An antibody Fv against a HicB-like antitoxin

Target, HicB-like antitoxin of toxin-antitoxin system domain-containing protein: MPHYLIEIFWSDEDDGYIATVPDLPGCSAWGKTQTEAAREIEPAMTAWIDACRKSGDPIPNPSTQARQAA
Starting design, VH and VL, each numbered sequentially: VH: EVQLVESGGGLVQPGGSLRLSCAASGFNFRHRFMNWVRQAPGKGLEWVSYIDGGGSTIYYADSVKGRFTISRDNAKNSLYLQMNSLRAEDTAVYYCARERFGVGKAFIGHRFHYWGQGTLVTVSS VL: DIVMTQSPLSLPVTPGEPASISCRSSQSLVEIFGYYYVDWYLQKPGQSPQLLIYLASNRASGVPDRFSGSGSGTDFTLKISRVEAEDVGVYYCMQGSRKSTFGQGTRLEIK

The predicted pose of the binder on its target:
């Protein structure tokens, strides 16, 4: 498993915490708490990467740069 | 309410350049992944480019790679598409689109949940 | 790249009758925790596209329950149980991998 950046933030739209993996578009998880979201994103990353392997799509390299804030 | 408003379209000659903008409002722009999707007149939809919330992860369709540059300014709640070396086949309405994150276990989000109204780019002599 | 092929490309329908649109992928799509990343969009005349169905079978918020989606592997279907005049437009399927790809569209018309 490459070492991807994971972000966790509150989403009013989803009434909960969202964990996202920016290098894996669409890969996300939801939790009532930050800890729950962090727990759920790990299997999401595994499943996303496995889908790439099965489809023959290239697995993205992780971004090592710090995320720019607005 | 989520609003996305594209601008910057117009008539340009082949080989020319244009910069599209998408003004976002009604949500926390910096956390949201953004996309450009285009539609040639009378044709179907084609995904063009993706940018993450921080602007560090970027993908392009092969048809535009090397000619187009996606960027964002989170302080201005704005998404951009710099289009260089334009070709006739780039003629299209260009939409900006915002994702909505998935919920539940190991979930994939919806890349094109919210759409702007589009801006027309015409590449012609 | 995965090619999404829609059938039919033109669909004239009598109001009140059912409609069905097929979408086939060029290769078997990978199931992730029981879901296929296939969306359906509607573009009404003069409007931007709008999401109808996500993850093959889930209706987006505000979409009437006469719309339903199903499918697996390479074959996906959007059904409208009773077509209404407001359903006119072009329907697109899309597979949502990193390089998302759309079907060529199905134009639904009232005859």
């Amino acid at each position: 498993m490459p070492h991807y950046l994971i972000e966790i933030f509150w989403s009013d739209e989803d009434d909960g915490y969202i964990a996202t993996v920016p290098d894996l578009p669409g890969c996300s998880a939801w939790g009532k708490t930050q800890t729950e979201a962090a727990r759920e994103i790990e299997p999401a990353m595994t499943a996303w990467i496995d889908a790439c392997r099965k489809s023959g799509d290239p697995i993205p390299n992780p971004s090592t740069q710090a995320r720019q804030a607005a | 309410e989520v609003q996305l408003v594209e601008s910057g379209g117009g008539l340009v000659q082949p080989g020319g350049s244009l910069r599209l903008s998408c003004a976002a409002s009604g949500f926390n722009f910096r956390h949201r992944f953004m996309n450009w999707v285009r539609q040639a007149p009378g044709k179907g939809l084609e995904w063009v480019s993706y940018i993450d919330g921080g602007g560090s992860t970027i993908y392009y369709a092969d048809s535009v790679k090397g000619r187009f540059t996606i960027s964002r300014d989170n302080a201005k709640n704005s998404l951009y598409l710099q289009m260089n070396s334009l070709r006739a086949e780039d003629t299209a309405v260009y939409y900006c689109a915002r994702e909505r994150f998935g919920v539940g276990k190991a979930f994939i989000g919806h890349r094109f949940h919210y759409w702007g109204q589009g801006t027309l780019v015409t590449v012609s002599s | 790249d995965i090619v999404m092929t829609q059938s039919p490309l033109s669909l004239p329908v009598t109001p009140g009758e059912p409609a069905s649109i097929s979408c086939r992928s060029s290769q078997s799509l990978v199931e992730i925790f029981g879901y296929y990343y296939v969306d359906w969009y509607l573009q009404k005349p003069g409007q931007s596209p709008q999401l109808l169905i996500y993850l093959a079978s889930n209706r987006a918020s505000g979409v009437p329950d006469r719309f339903s989606g199903s499918g697996s592997g390479t074959d996906f279907t959007l059904k409208i149980s009773r077509v209404e005049a407001e359903d006119v437009g072009v329907y697109y399927c899309m597979q949502g991998s990193r390089k998302s790809t759309f079907g060529q569209g199905t134009r639904l018309e009232i005859k």
Every structure and verdict here is a computer model's reading of the interface, not a laboratory measurement.

1. What happens if the parent, here the starting design, takes the VH substitutions G53L and G54N in CDR-H2 and F101L in CDR-H3?
Prediction: The candidate is computed to be strongly unfavorable, and the parent stays. In the parent, F101 lies against the target's F9, I18, T20 and S28, G54 only grazes R67 and Q68, and G53 has no lasting contact. The candidate's placement is too uncertain to compare contacts. Perhaps the bulky, oily L53 suits this spot poorly, but nothing separates the three substitutions.

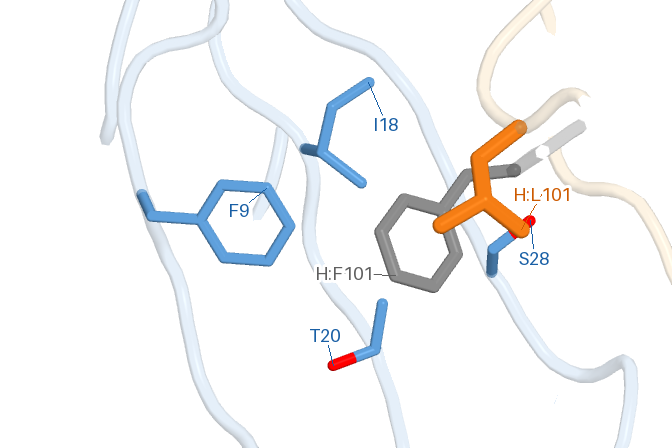
Close-up of VH F101L with the target's F9, I18, T20 and S28; the old side chain is gray, the new one orange and the target blue. These views use one predicted model apiece and draw its polar contacts as dashes; the text follows the consensus of the predictions, so the two can differ.

2. Can VH do without two arginines, with R32Y in CDR-H1 and R100A in CDR-H3, alongside V103L in CDR-H3?
Prediction: This candidate is computed to be unfavorable, so the parent is kept. R32 and R100 form salt bridges with the target's acidic E13, and R100 also reaches D14. Y32 merely brushes this patch, while A100 and L103 hold nothing; V103 had rested against W30. New contacts from K105 to E40 and from I108 to A44 and A47 don't make up the difference. The likely reason is lost positive charge opposite acidic residues, though the share of each substitution is unknown.

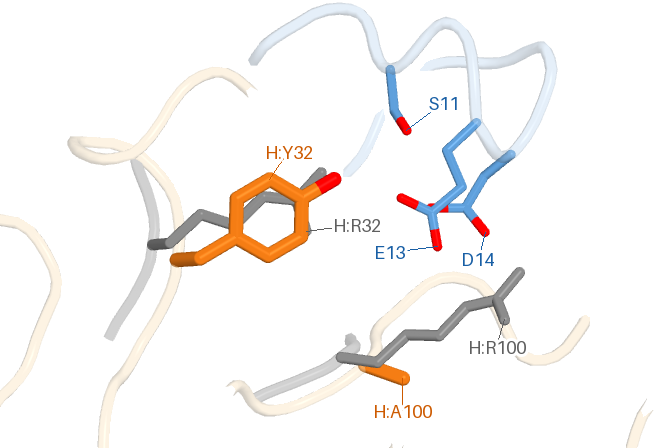
Close-up of VH R32Y and R100A with the target's S11, E13 and D14.

3. How does the parent respond to VH G54T in CDR-H2 with A106L and I108S in CDR-H3?
Prediction: Strongly unfavorable is the computed verdict, and the parent remains. I108 lies against the target's G26, A106 lightly meets S28, and G54 skims R67 and Q68. No reliable placement exists for the candidate, so its contacts can't be read. One plausible factor is that S108 is smaller and more polar than isoleucine, and so offers less oily surface.

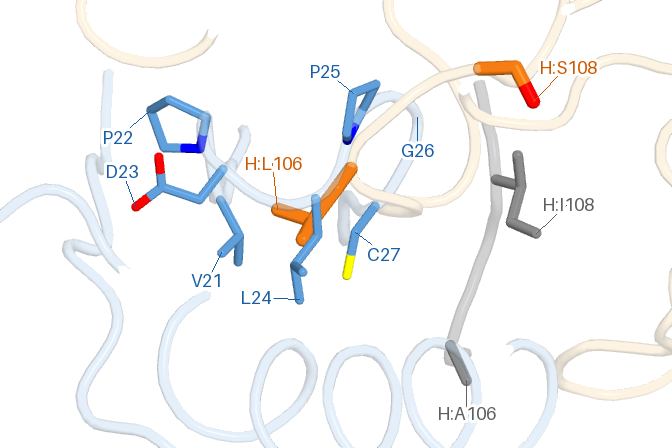
Close-up of VH I108S and A106L, laid onto the earlier design's pose, near the target's P25, G26 and C27.

4. What if VH takes T57S in CDR-H2 and R98H and Y114L in CDR-H3?
Prediction: The result is computed to be strongly unfavorable; the parent is unchanged. R98 has a salt bridge with the target's E13, and Y114 has a hydrogen bond to the same residue. T57 touches P22 and D23 and hydrogen-bonds to D23. The candidate has no dependable pose. L114 cannot form a side-chain hydrogen bond, which may weaken the hold on E13, but the three substitutions are not separated.

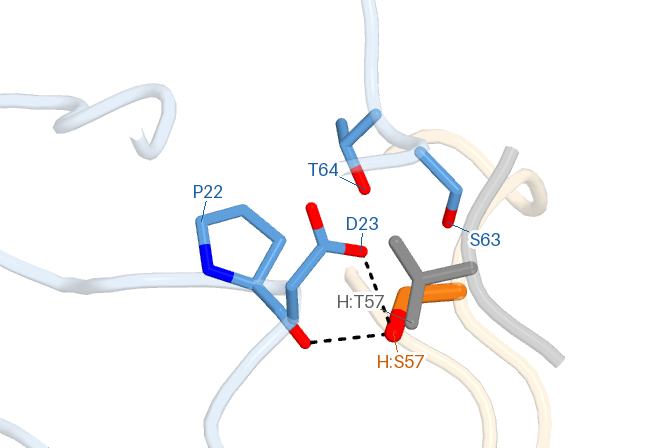
Close-up of VH T57S with the target's P22, D23, S63 and T64.

5. Does the parent accept VH Y50K in CDR-H2 and F101Y in CDR-H3, together with VL V30L in CDR-L1?
Prediction: It is computed to be unfavorable, and the parent carries on. Y101 keeps all of F101's neighbors, the target's F9, I18, T20 and S28. Y50, however, had hydrogen-bonded to the backbone of P22 and rested against P25, and K50 does neither. L30 keeps A51 but loses K54 and S55. VL Y37 gains contact with G26, while VH Y59 loses its bond to the backbone of D23. Probably the missing aromatic ring at position 50 matters, though V30L may contribute.

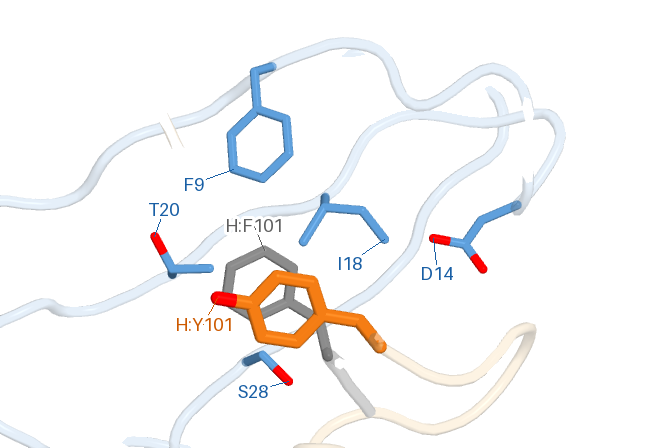
Close-up of VH F101Y with the target's F9, D14, I18, T20 and S28.

6. What comes of VH R32S in CDR-H1, S56P in CDR-H2 and I108N in CDR-H3?
Prediction: Another candidate computed to be unfavorable, leaving the parent in place. N108 does well on its own account, meeting the target's C27, A44 and W48 and hydrogen-bonding to the backbone of A44. S32, though, drops R32's hydrogen bond to S11 and salt bridge with E13, and P56 only grazes S63 and Q65, as S56 did. Y50 also loses its bond to P22, and V103 its contact with W30. The uncharged S32 cannot replace a salt bridge, which may explain part of the result.

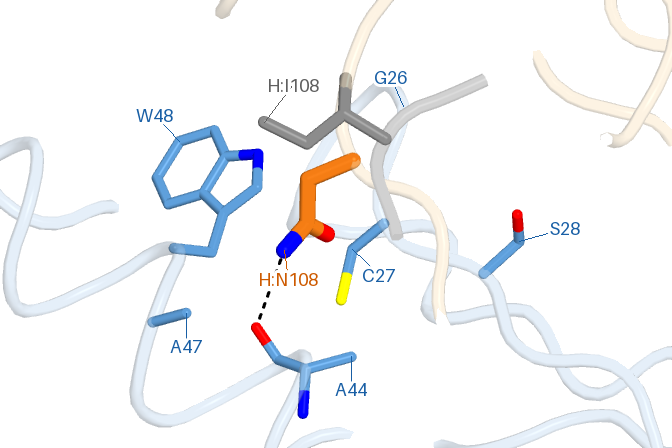
Close-up of VH I108N with the target's G26, C27, S28, A44, A47 and W48.

7. How does the parent fare with VH S56P in CDR-H2 and G102D and I108V in CDR-H3?
Prediction: The candidate is computed to be unfavorable, and the parent holds. G102 had a backbone hydrogen bond to the target's S28; D102 loses it and only skims W30. V108 has a looser touch on G26 than I108 had. R32 gains a salt bridge with D14, and T57 takes up a bond to the backbone of P22 as Y50 gives one up. D102 brings a charge that finds no partner, a possible cost, but P56 and V108 could also weigh.

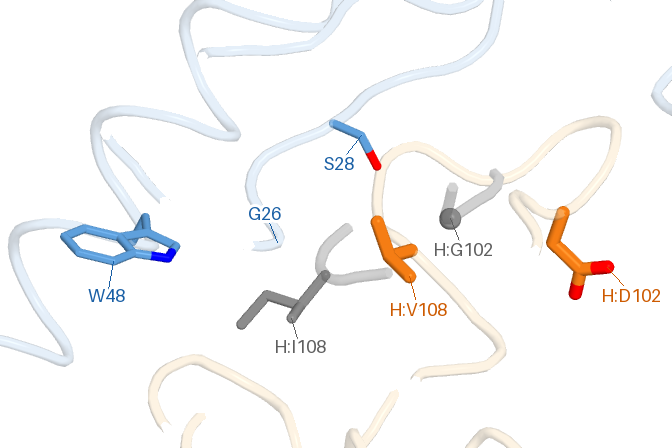
Close-up of VH I108V and G102D with the target's G26, S28 and W48.

8. What follows from VH R32Y in CDR-H1 and I108V in CDR-H3, with VL F33L in CDR-L1?
Prediction: Neither favorable nor unfavorable, the change is computed to be roughly neutral, so the parent is retained. Y32 gives up the bonds to the target's S11 and E13 but rests against F9. V108 moves from G26 to A44 and W48, and VL L33 keeps A47 while losing P43. H110 gains P25, while Y59 loses its bond to the backbone of D23. New aromatic and oily contacts may roughly offset the lost charge.

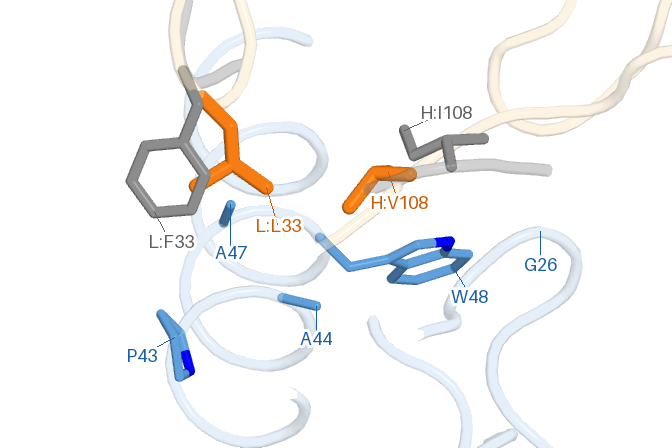
Close-up of VH I108V and VL F33L with the target's G26, P43, A44, A47 and W48.

9. Can CDR-H3 of VH take K105Y, I108K and G109K at once?
Prediction: It is computed to be strongly unfavorable, and the parent stays. I108 lies against the target's G26, G109 shares a backbone-to-backbone hydrogen bond with that residue, and K105 slightly touches E40. The candidate's own contacts are too uncertain to describe. Putting a charged lysine where isoleucine makes an oily contact is a likely handicap, though not an isolated one.

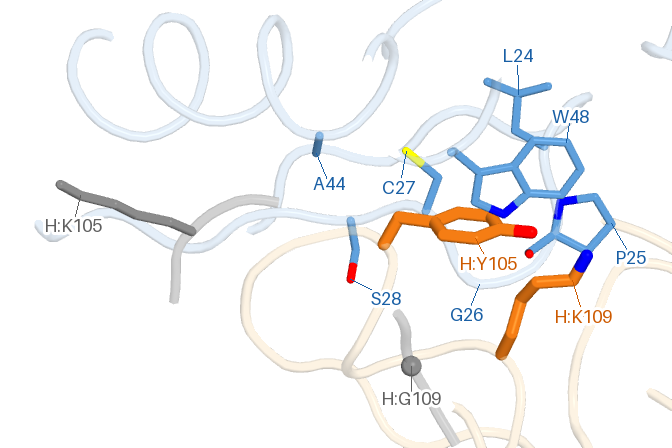
Close-up of VH K105Y and G109K, laid onto the earlier design's pose, with the target's L24, P25, G26, C27, S28, A44 and W48.

10. What do VH F33E in CDR-H1 and G104A and F107S in CDR-H3 do to the parent?
Prediction: This candidate is computed to be favorable and becomes the parent. E33 exchanges F33's contacts with the target's T20 and P22 for a light touch on P25 and G26. A104 still grazes W30. S107 keeps the backbone-to-backbone hydrogen bond with S28, which doesn't depend on the phenylalanine side chain. K105 gains a similar bond with W30, I108 reaches A47 and H110 meets P25, while F101 loses F9 and V103 loses W30. The new contacts fit the gain, but it can't be credited to one substitution.

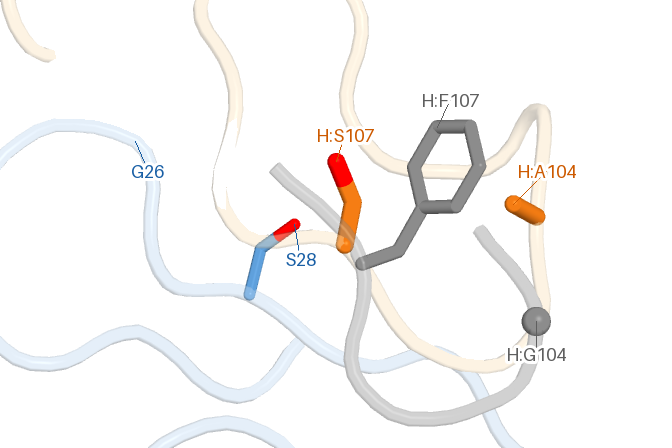
Close-up of VH F107S and G104A with the target's G26 and S28.

11. How does the new parent handle VH G53S in CDR-H2 and R111T in CDR-H3, plus VL F33L in CDR-L1?
Prediction: Strongly unfavorable, by computation, so the parent is not replaced. VL F33 sits against the target's P43, A44 and A47; here L33 holds none of them. S53 slightly meets E7, and position 111 has no lasting contact before or after. D52 and T57 both let go of P22, and T57 loses its hydrogen bond to D23. The losses fit the direction of the result but don't show which substitution causes them.

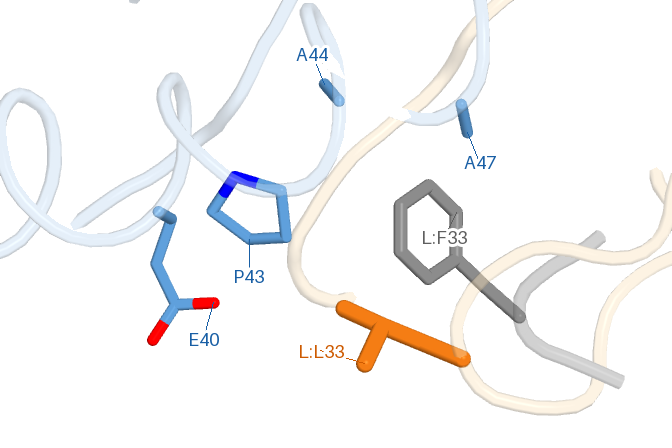
Close-up of VL F33L with the target's E40, P43, A44 and A47.

12. What if VH takes Y59F in CDR-H2 and G109E and Y114H in CDR-H3?
Prediction: The candidate is computed to be strongly unfavorable, and the parent remains. Y59 rests against the target's P25, G109 lightly touches G26, and Y114 both contacts E13 and hydrogen-bonds to it. With no trustworthy pose for the candidate, the contacts cannot say which of the three does the harm.

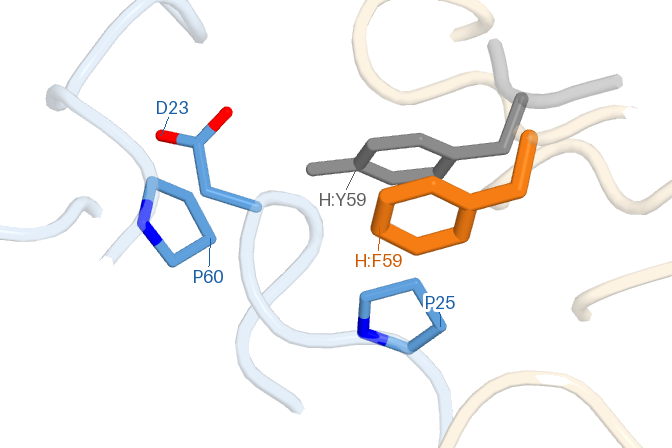
Close-up of VH Y59F, laid onto the earlier design's pose, with the target's D23, P25 and P60.

13. Does the parent gain or lose from VH D52S in CDR-H2 and F101L in CDR-H3, with VL F33L in CDR-L1?
Prediction: The set is computed to be favorable, and the candidate is the new parent. S52 keeps D52's contact with the target's P22. L101 holds I18 and S28 but gives up T20 and G26. VL L33 retains P43, A44 and A47. Removing a negative charge beside nonpolar P22 may help, but the contacts themselves do not explain the gain.

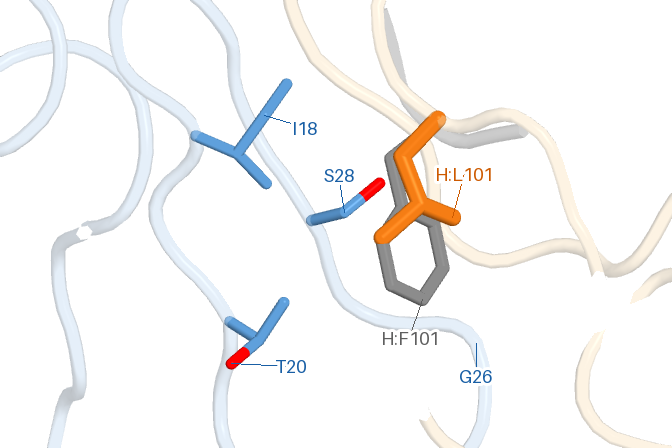
Close-up of VH F101L with the target's I18, T20, G26 and S28.

14. What changes with VH G54D in CDR-H2 and A104G and I108V in CDR-H3?
Prediction: On balance it is computed to be neutral, and the parent is kept. D54 gains a salt bridge with the target's R67, contact with P22 and a backbone-to-backbone hydrogen bond with Q68, but sits close to E7, which has the same charge. V108 keeps W48 and swaps A47 for A44, and G104 loses A104's slight touch on W30. R32 shifts its salt bridge from E13 to D14. Attraction to R67 and repulsion from E7 may partly cancel.

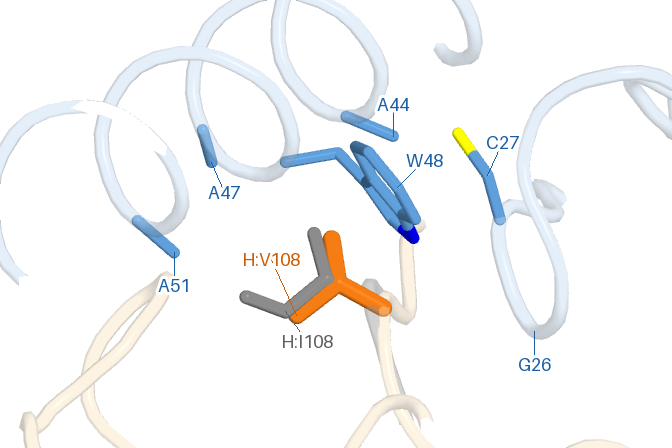
Close-up of VH I108V with the target's G26, C27, A44, A47, W48 and A51.

15. Can the parent absorb VH L101S and G109R in CDR-H3 and VL R98N in CDR-L3?
Prediction: It is computed to be unfavorable; the parent goes forward unchanged. S101 only brushes the target's I18 and S28, which L101 had held. R109 keeps the backbone-to-backbone bond with G26. VL N98 hydrogen-bonds to S55 and D57 but loses R98's salt bridge with D57 and its contacts with W48, A51 and C52. A shorter, uncharged side chain at VL 98 and a small polar one at VH 101 both plausibly weaken the fit.

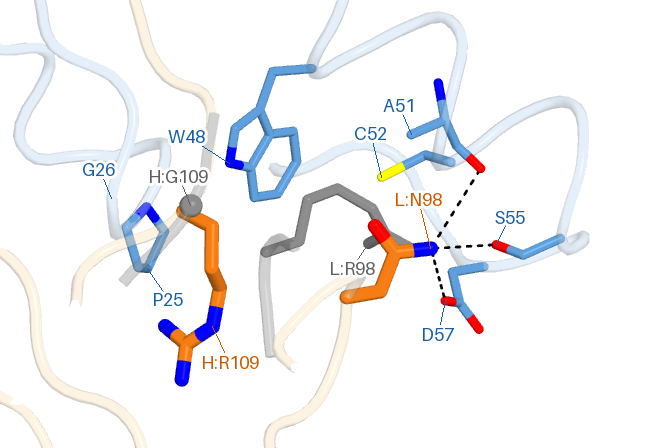
Close-up of VL R98N and VH G109R with the target's P25, G26, W48, A51, C52, S55 and D57.

16. What do VH G53S in CDR-H2 and G102M and A106I in CDR-H3 bring?
Prediction: Despite some new contacts, the candidate is computed to be unfavorable, and the parent stands. S53 hydrogen-bonds to the target's E7, and I106 settles against E40, P43 and A44. M102, however, loses G102's backbone hydrogen bond to D14 and gains nothing lasting. L101 trades S28 for W30, H110 loses G26 and VL L33 loses A44. Extra oily surface at 106 evidently doesn't compensate, but the contacts don't settle why.

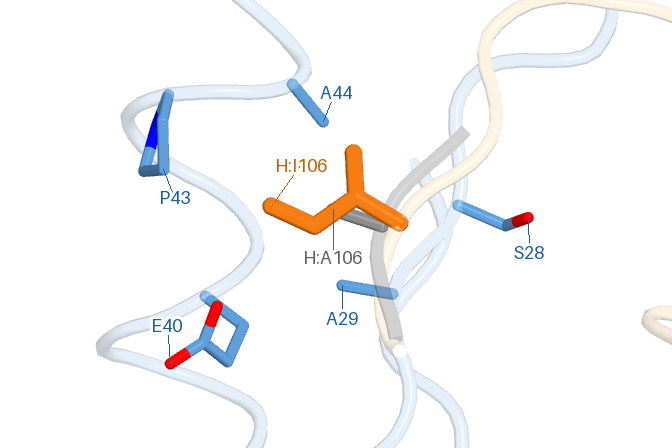
Close-up of VH A106I with the target's S28, A29, E40, P43 and A44.

17. How does the parent respond to VH S56N and I58T in CDR-H2 and E99V in CDR-H3?
Prediction: Here the substitutions are computed to be favorable, and the candidate takes over as parent. S56 only grazed the target's P22, S63 and Q65, whereas N56 rests against R67 and hydrogen-bonds to it. T57 adds a hydrogen bond to S63. Positions 58 and 99 have no lasting contact before or after. Asparagine's polar side chain suits charged R67, a likely part of the gain, though T58 and V99 may contribute unseen.

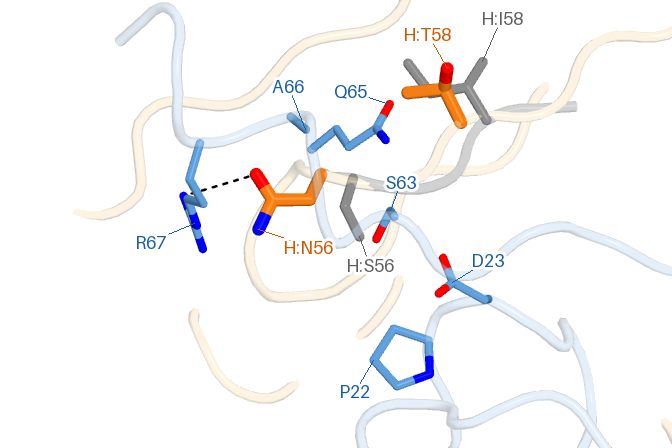
Close-up of VH S56N and I58T with the target's P22, D23, S63, Q65, A66 and R67.

This last parent is the best design overall, computed to be strongly favorable against the starting design: VH: EVQLVESGGGLVQPGGSLRLSCAASGFNFRHREMNWVRQAPGKGLEWVSYISGGGNTTYYADSVKGRFTISRDNAKNSLYLQMNSLRAEDTAVYYCARVRLGVAKASIGHRFHYWGQGTLVTVSS VL: DIVMTQSPLSLPVTPGEPASISCRSSQSLVEILGYYYVDWYLQKPGQSPQLLIYLASNRASGVPDRFSGSGSGTDFTLKISRVEAEDVGVYYCMQGSRKSTFGQGTRLEIK

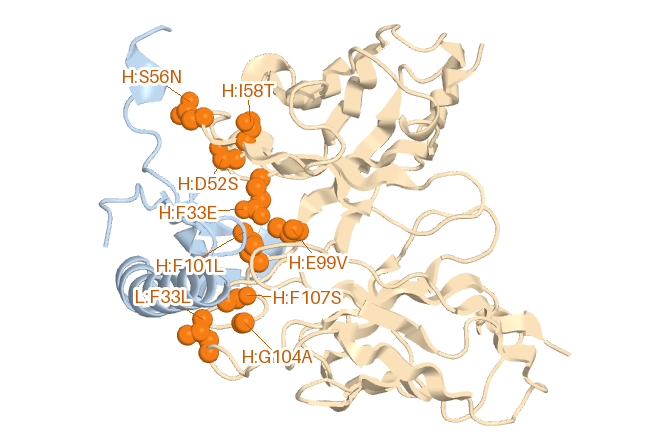
The whole final complex, with the target pale blue, the binder pale orange and the side chains that differ from the start shown as orange spheres.

What does this target want from a binder? The predictions favor positive charge against its acidic residues. In the final VH, R32 and R98 pair with E13, R100 with D14 and K105 with E36, while Y114 hydrogen-bonds to E13. In VL, R98 and K99 pair with D57. Losing R98 or R100 of VH, or R98 of VL, occurs only in unfavorable candidates, always in company; R32Y is once neutral.

Around P22, D23 and P25, the predictions favor the tyrosines at VH 50 and 59, a small S52, and T57 for hydrogen bonds. N56 suits R67. Against the nonpolar patch of A44, A47 and W48, they favor an oily side chain at VH 108: isoleucine stays, valine is neutral twice and unfavorable once, and serine, asparagine and lysine appear only in unfavorable sets. VH 101 also seems to want an oily side chain, but leucine there, like leucine at VL 33, has mixed results that depend on its companions.

The backbone bonds of S107 and G109 to S28 and G26 are worth preserving. The predictions advise caution with any side chain at VH G53, G102 or G109, with proline at 56, and with larger residues at 106, since all of these appear only in unfavorable candidates. Because substitutions always came in threes, each lesson is a lead to test singly, not a settled rule.